An exposed edge of β-sheet poses a mixed chemical problem: a partner must satisfy backbone hydrogen bonds, cover hydrophobic side chains and accommodate the charges around them. This site, on thymidine kinase from an unclassified Bacillota organism, combines such an edge with isoleucine, valine and methionine side chains and an acidic loop.

Target sequence: MRSIFFISGVFDSGKTTRLIKIFNDLPMGEAEGFACVKIYNDQQDTVGYALRRLSTNEELMFIYDKRFYDDSFEGHFEYERFVFSKNALRYVSDVIDKALKEPIIKTVFLDEIGTLELNDLGFNDILRKMIRSDKNIYLCINDRHIDDISRKYGINQYHCI

The starting design is a 93-residue minibinder: ERSRIRRVDNVTLRYRLRRDARGDVTATLTVIYRTPDGKLYWKLRRIILRADEPPRTARVRFVLGGYVFEVEVDADDLTATVRIRPASAAELQ

Here is the predicted structure of the unmutated complex.
């Protein structure tokens, strides 16, 4: 039986670090997923976030704070003070979709699950596919969203860690 | 519009050249580097080469993440020549 894990925390900026550590402790080649990593400028302002593919350690731009957005995204949408790359979301969906079909992949990781997914945006579609699969799943979720996310995606059994 | 990515070790340079209807060319250079502890840092440079003002080339040089970036933009060809090399001790000052 597969397991679903919520890597949760209200004040712990270390959720992504924990997700990466768990990924690195698994057998090589048996896991796939994405971490969401902050990007800083010289003044230590947060410029945005990159998606890091855990299996390759490659990054691509995902989110800009509007103050720093350089008009580099071919497709984008805005939510509050952020600009999101549609191409990055499609890339995540393509990679995860392939991983869900690969028998050697046992575990899938996804970072930054929250308000967007509750509004049918962001990773909503691929998250539904992940939940319907037989893979072990790790999700980084803010504590305040756990109940709403579990209800929305029909997650009846999960482990908070 | 022309876009390219160059990677050297812990450093990624993305540049984008766009010509508008008036012939003005904007070159946007974005550099991201990763520290050993996994932090990502970003710096942006933007150059505008106007259609009615020579020269139609520009050269940008900067140091980031231990590397020197030398970028030459040609607005007529809509091309960029990029060289990336380790910075010397003097260049890191």

Its fourth strand pairs with the target backbone at Tyr40, while its second and third strands reach toward the acidic loop. Every structure here, and every gain, loss or tie, is a computational estimate rather than a measurement. Each step mutates the reference, meaning the best binder so far.

## Step 1: Positions 34 and 42

Arg34Leu accompanies Trp42Leu. Binder Arg34 forms a salt bridge with target Glu59 and a hydrogen bond to the Asn57 backbone, close to the like-charged Arg52. Binder Trp42 packs against target Ile39, Val47, Tyr64 and Phe68, and pairs with the Tyr40 backbone.

Computationally, this binder compares very unfavorably with the reference, which stays. No reliable pose emerges. Lost polar contacts or altered packing could each be responsible.

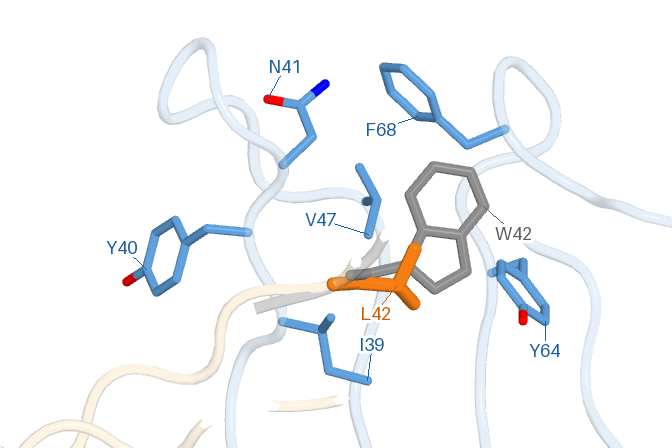
Trp42Leu near target Ile39, Val47, Tyr64 and Phe68, with the old side chain gray, the new one orange and target residues blue. In every panel, a dashed line is a polar contact in that particular model; the description keeps to bonds found in a majority of the models.

## Step 2: Positions 14 and 34

Arg14Ser removes a binder side chain resting on target Ser72, and Arg34Asn replaces the partner of target Glu59.

The prediction is a worse binder, so neither mutation is kept. Its placement is uncertain. Giving up both long, positive side chains may be costly on an acidic surface, though their shares cannot be separated.

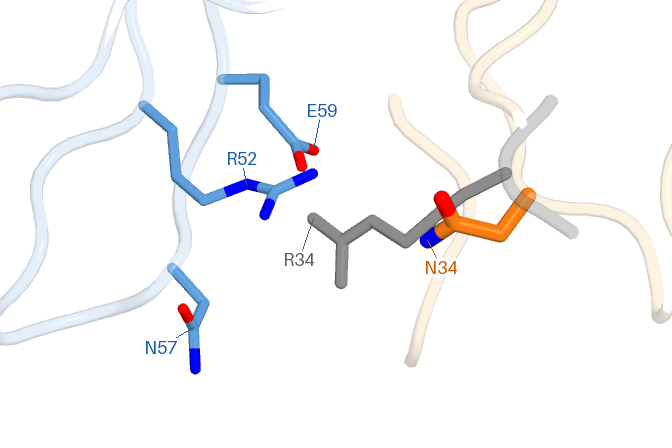
Arg34Asn beside target Arg52, Asn57 and Glu59.

## Step 3: Positions 40 and 46

Leu40Pro comes with Arg46Leu. Binder Leu40 packs on target Val37, Ile39 and Glu59 and hydrogen-bonds backbone to backbone with Tyr40. Binder Arg46 only grazes target Asp70.

The mutant should bind far less avidly than the reference and is set aside. It has no dependable pose. Proline lacks an amide hydrogen and distorts strands, making disrupted pairing a plausible cause.

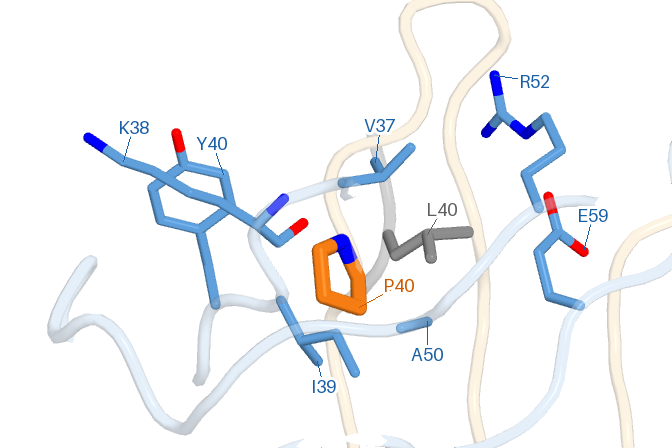
Leu40Pro laid onto the earlier pose, near target Val37, Ile39, Tyr40 and Glu59.

## Step 4: Positions 12 and 42

Thr12Ser alters a binder residue with no steady target contact. Trp42Val shrinks the one lying against target Ile39, Val47, Tyr64 and Phe68.

With these mutations, the predicted interaction is greatly reinforced, and the variant becomes the reference.

The pose shifts. Val42 keeps the backbone pairing and packs on target Ile39 and Met61, Ser12 brushes Glu59, and binder Ile32 gains contact with target Ile39 and Glu59. Binder Arg16 and Thr30 lose hydrogen bonds to target Asp70, as does binder Gly38 to target Arg52. A compact, strand-favoring valine may let the sheets settle together better, although Ser12 could contribute.

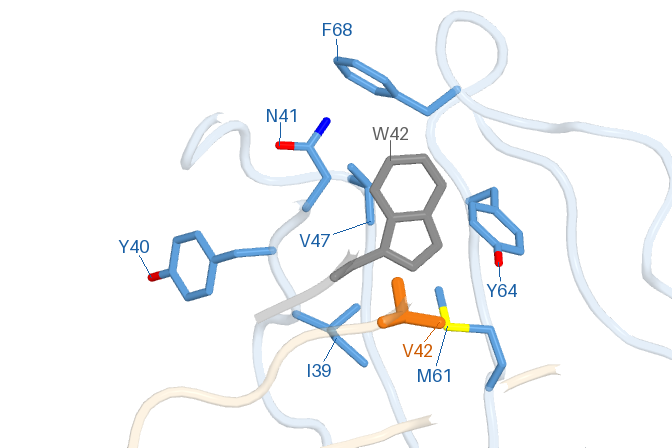
Trp42Val among target Ile39, Tyr40, Met61 and Tyr64.

## Step 5: Positions 34 and 42

Arg34Glu reverses the charge facing target Glu59, while Val42Ile enlarges the side chain on target Ile39 and Met61.

Predicted binding worsens sharply, and the reference stands. No trustworthy complex is obtained. Repulsion between Glu34 and target Glu59 seems likelier to blame than isoleucine's extra carbon, but this pair alone cannot settle it.

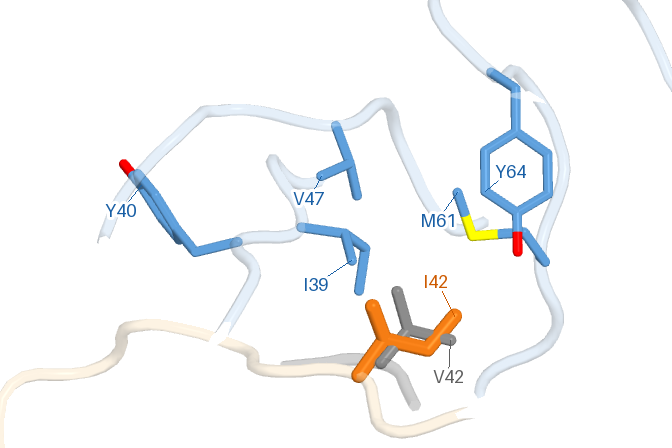
Val42Ile near target Ile39, Val47 and Met61.

## Step 6: Positions 34 and 40

Arg34Val removes the salt bridge to target Glu59, and Leu40Phe puts a ring where leucine meets target Val37 and Ile39.

The variant should bind much less tightly than the reference and is dropped. Its docking is unresolved. The ring may crowd the strand edge, and valine offers the neighboring charges no polar partner.

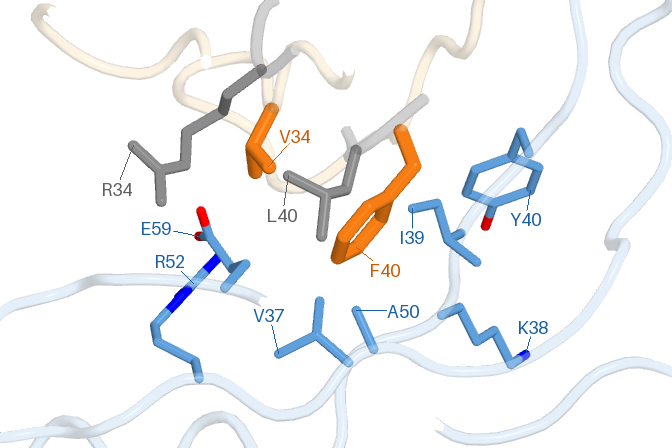
Leu40Phe and Arg34Val laid onto the earlier pose, near target Val37, Ile39, Arg52 and Glu59.

## Step 7: Positions 7 and 46

Arg7Phe changes a residue packed on target Glu58. Arg46Ser removes an arginine that now forms a salt bridge with target Asp70 and hydrogen bonds to the Asp70 and Asp71 backbone.

In the calculation, this binder compares unfavorably with the reference, which is retained. Phe7 still packs on Glu58, but Ser46 makes no lasting contact. The lost hold on the acidic loop is the likelier explanation.

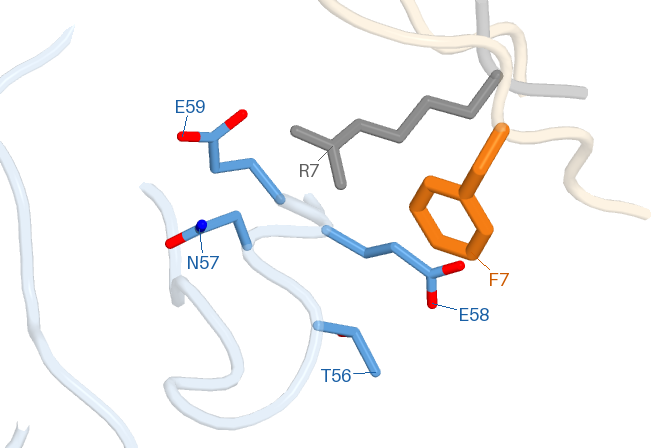
Arg7Phe beside target Thr56, Asn57 and Glu58.

## Step 8: Positions 1 and 40

Glu1Lys reverses a binder charge near target Glu74. Leu40Tyr replaces the leucine on target Val37, Ile39 and Glu59.

The pair is predicted to give a far worse binder and is discarded. No clear binding mode appears. Since lysine should relieve repulsion from Glu74, suspicion falls on tyrosine, which like phenylalanine may be too bulky here.

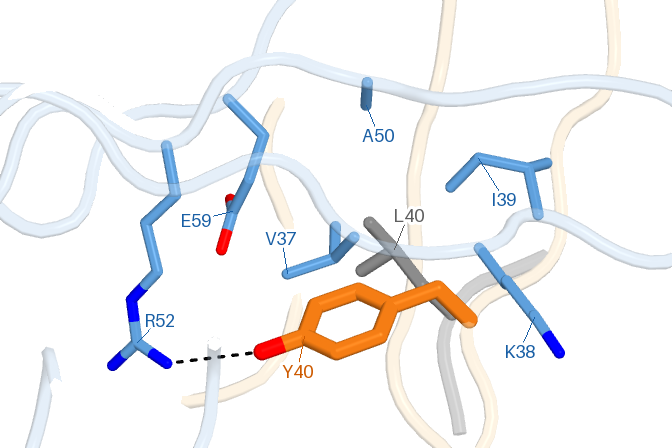
Leu40Tyr near target Val37, Ile39, Arg52 and Glu59.

## Step 9: Positions 39 and 42

Lys39Phe changes a residue lying on target Tyr40, and Val42Gln makes the contact with target Ile39 and Met61 polar.

This mutant should bind far less avidly, leaving the reference in place. Its position cannot be established. Burying an amide against hydrophobic residues is probably costly, though losing Lys39 may also matter.

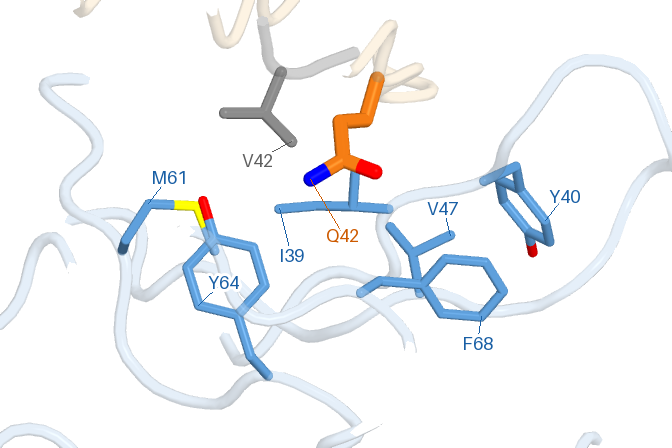
Val42Gln near target Ile39, Val47 and Met61.

## Step 10: Positions 7 and 16

Arg7His and Arg16Tyr replace arginines that pack on target Glu58 and Glu74, respectively.

Together they reinforce the modelled interaction, and both enter the reference.

His7 keeps the Glu58 contact and hydrogen-bonds to the target's Thr56 backbone. Tyr16 lies along target Ser72, Phe73 and Glu74, hydrogen-bonding to the loop's backbone. Binder Arg4 gains a salt bridge with target Glu74 and binder Ser12 a hydrogen bond to the target's Glu59 backbone, while binder Tyr33 loses its bond to target Asp42. Rings with polar groups probably suit these spots because they both cover surface and satisfy exposed backbone.

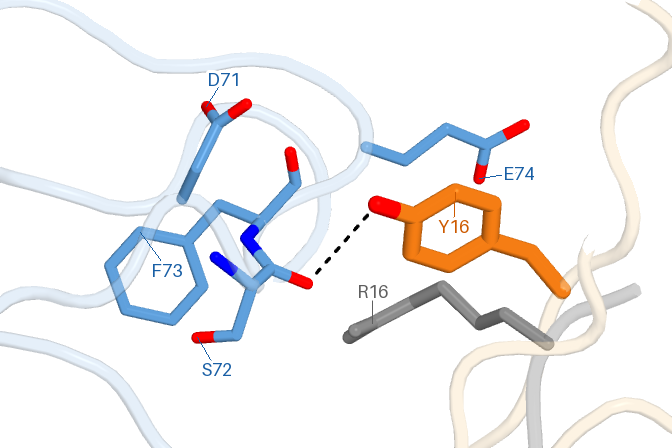
Arg16Tyr along target Ser72, Phe73 and Glu74.

## Step 11: Positions 30 and 42

Thr30Met lengthens a residue in marginal contact with target Met61 and Ser72. Val42Ile again enlarges the one on target Ile39 and Met61.

Predicted binding holds, and the reference is unchanged. Met30 packs on target Ser72 and Phe73, Ile42 reproduces valine's contacts, and binder Arg4 loses its salt bridge. Isoleucine thus appears tolerated, which points to Arg34Glu as the main liability in step 5.

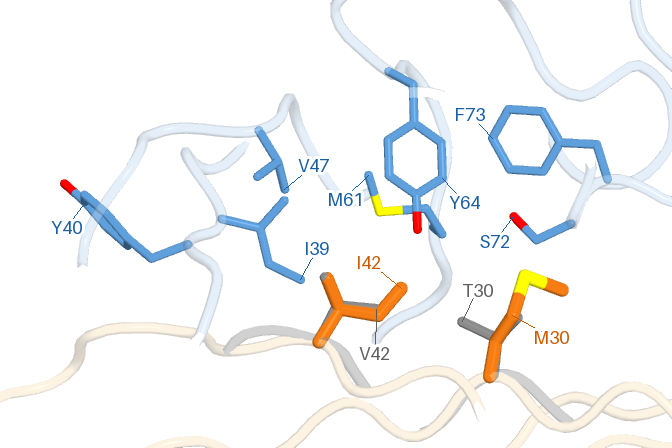
Val42Ile and Thr30Met near target Ile39, Met61, Ser72 and Phe73.

## Step 12: Positions 39 and 41

Lys39Ser is paired with Tyr41Leu. Both original residues pack on target Tyr40 and hydrogen-bond to Gln44, and Tyr41 also lies against Asn41 and Gln44.

The variant should bind much less tightly than the reference and is not adopted. No convincing pose is found. The shorter side chains probably leave target Tyr40 less covered and Gln44 without its partners.

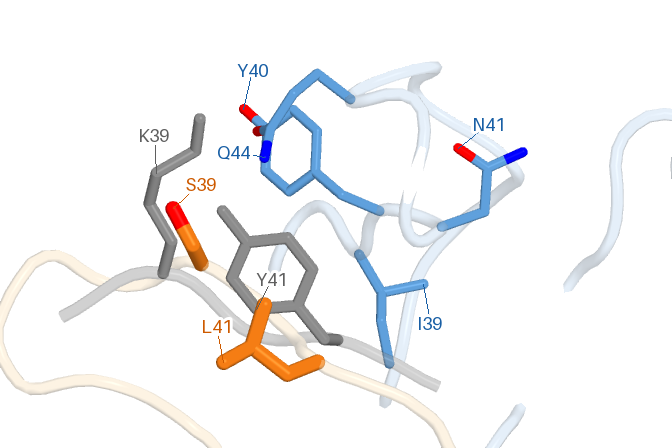
Tyr41Leu and Lys39Ser laid onto the earlier pose, near target Tyr40, Asn41 and Gln44.

## Step 13: Positions 5 and 34

Ile5Met changes a residue packed on target Tyr91. Arg34Gln neutralizes the arginine that bonds to target Glu59 and Asn57 near Arg52.

Computationally, this binder performs comparably to the reference, which stays. Met5 packs on target Leu60 instead, Gln34 just reaches Arg52, and binder Arg4 loses its salt bridge. The bridge to Glu59 therefore looks dispensable here, perhaps because repulsion from Arg52 disappears with it, or because Met5 compensates.

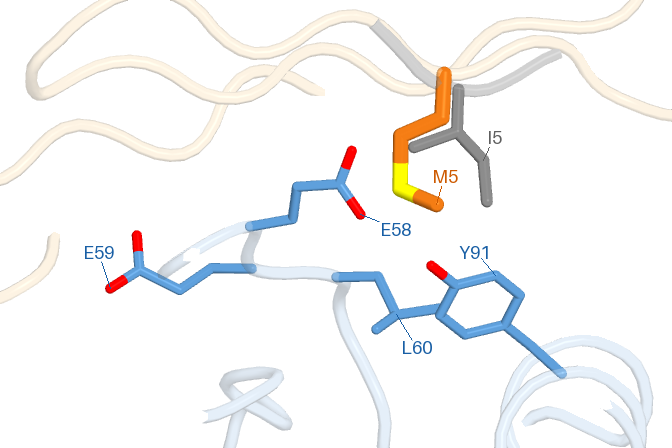
Ile5Met near target Glu58, Leu60 and Tyr91.

## Step 14: Positions 4 and 41

Arg4Asn removes the salt bridge to target Glu74, and Tyr41Gly strips away the ring on target Tyr40, Asn41 and Gln44.

The forecast is a far worse binder, and neither mutation is retained. The complex is poorly defined. The Arg4 bridge vanished in steps 11 and 13 without a net penalty, so the likelier cause is glycine, which removes packing and may loosen the pairing strand.

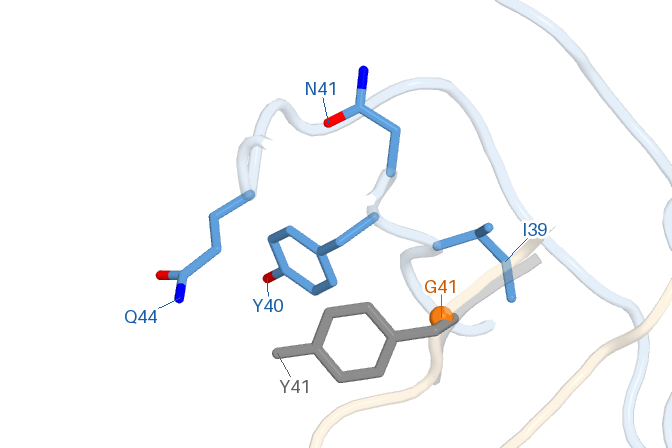
Tyr41Gly beside target Tyr40, Asn41 and Gln44.

## Step 15: Positions 5 and 44

Ile5Arg introduces a charge at the contact with target Tyr91. Leu44Thr replaces a hydrophobic residue resting on target Asp70 and Ser72.

The mutant should bind more avidly, and it becomes the reference.

Arg5 keeps the Tyr91 packing and forms a salt bridge with target Glu58, despite the nearby Arg53. Thr44 hydrogen-bonds to Asp70 while still touching Ser72, and binder Arg14 now packs on target Leu60. Both mutations give a carboxylate a polar partner, so either may supply the gain.

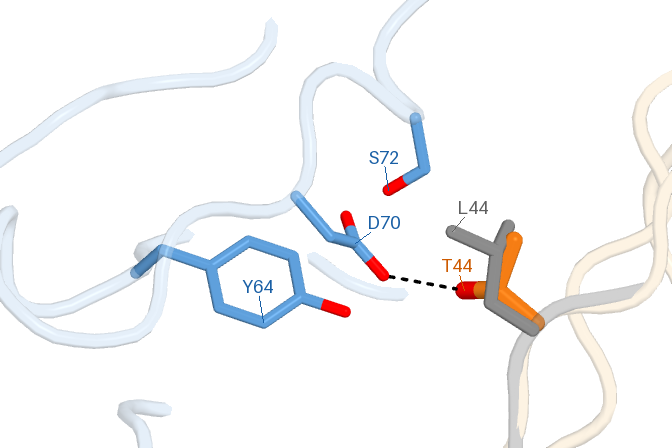
Leu44Thr near target Tyr64, Asp70 and Ser72.

## Step 16: Positions 6 and 42

Arg6Asp reverses a charge that skims target Glu58, and Val42Arg places a long, charged side chain against target Ile39 and Met61.

Modelled binding worsens greatly, so the reference is kept. No credible pose results. Arginine probably fits the hydrophobic patch poorly, and Asp6 may add repulsion from Glu58.

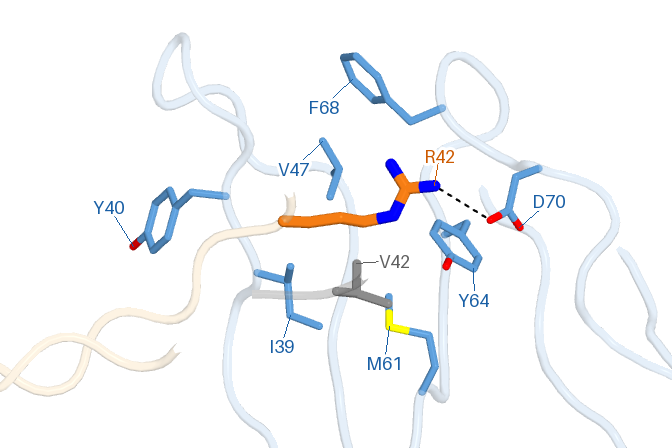
Val42Arg near target Ile39, Met61, Tyr64 and Asp70.

## What the target asks of a binder

The best design comes from step 15 and carries Ile5Arg, Arg7His, Thr12Ser, Arg16Tyr, Trp42Val and Leu44Thr. It is predicted to bind far better than the start, with a confidently modelled interface.

Final sequence: ERSRRRHVDNVSLRYYLRRDARGDVTATLTVIYRTPDGKLYVKTRRIILRADEPPRTARVRFVLGGYVFEVEVDADDLTATVRIRPASAAELQ

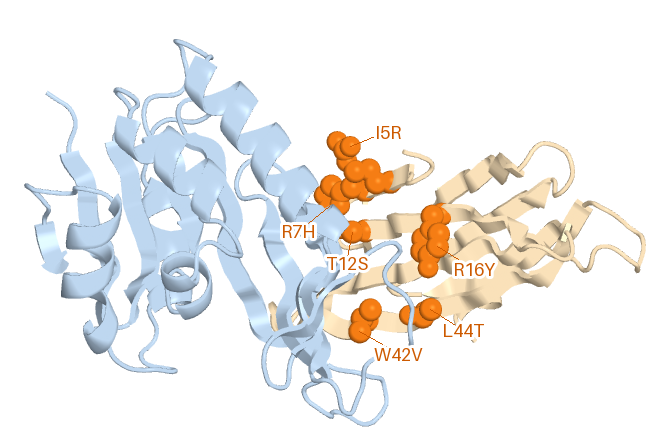
The whole final complex, with the target pale blue, the binder pale orange and side chains that differ from the start as orange spheres.

The predictions favor an intact fourth strand, with binder positions 40 and 42 paired to the backbone of target Tyr40. Leucine at 40 and valine or isoleucine at 42, supported by binder Ile32, cover the hydrophobic patch around target Ile39. Binder Lys39 and Tyr41 pack on target Tyr40 and are best retained.

Around this core, they favor polar partners for acids and exposed backbone. Binder Tyr16, Thr44 and Arg46 engage the target loop from Asp70 to Glu74, while binder Arg5, His7 and Ser12 meet the target stretch from Thr56 to Glu59. Position 34 accepts arginine or, apparently, glutamine.

The predictions disfavor variants with proline or aromatic rings at 40, glutamine or arginine at 42, leucine or glycine at 41, short side chains at 46, or new acids facing target Glu58 and Glu59. Because every mutation was tested with a partner, these preferences remain inferences.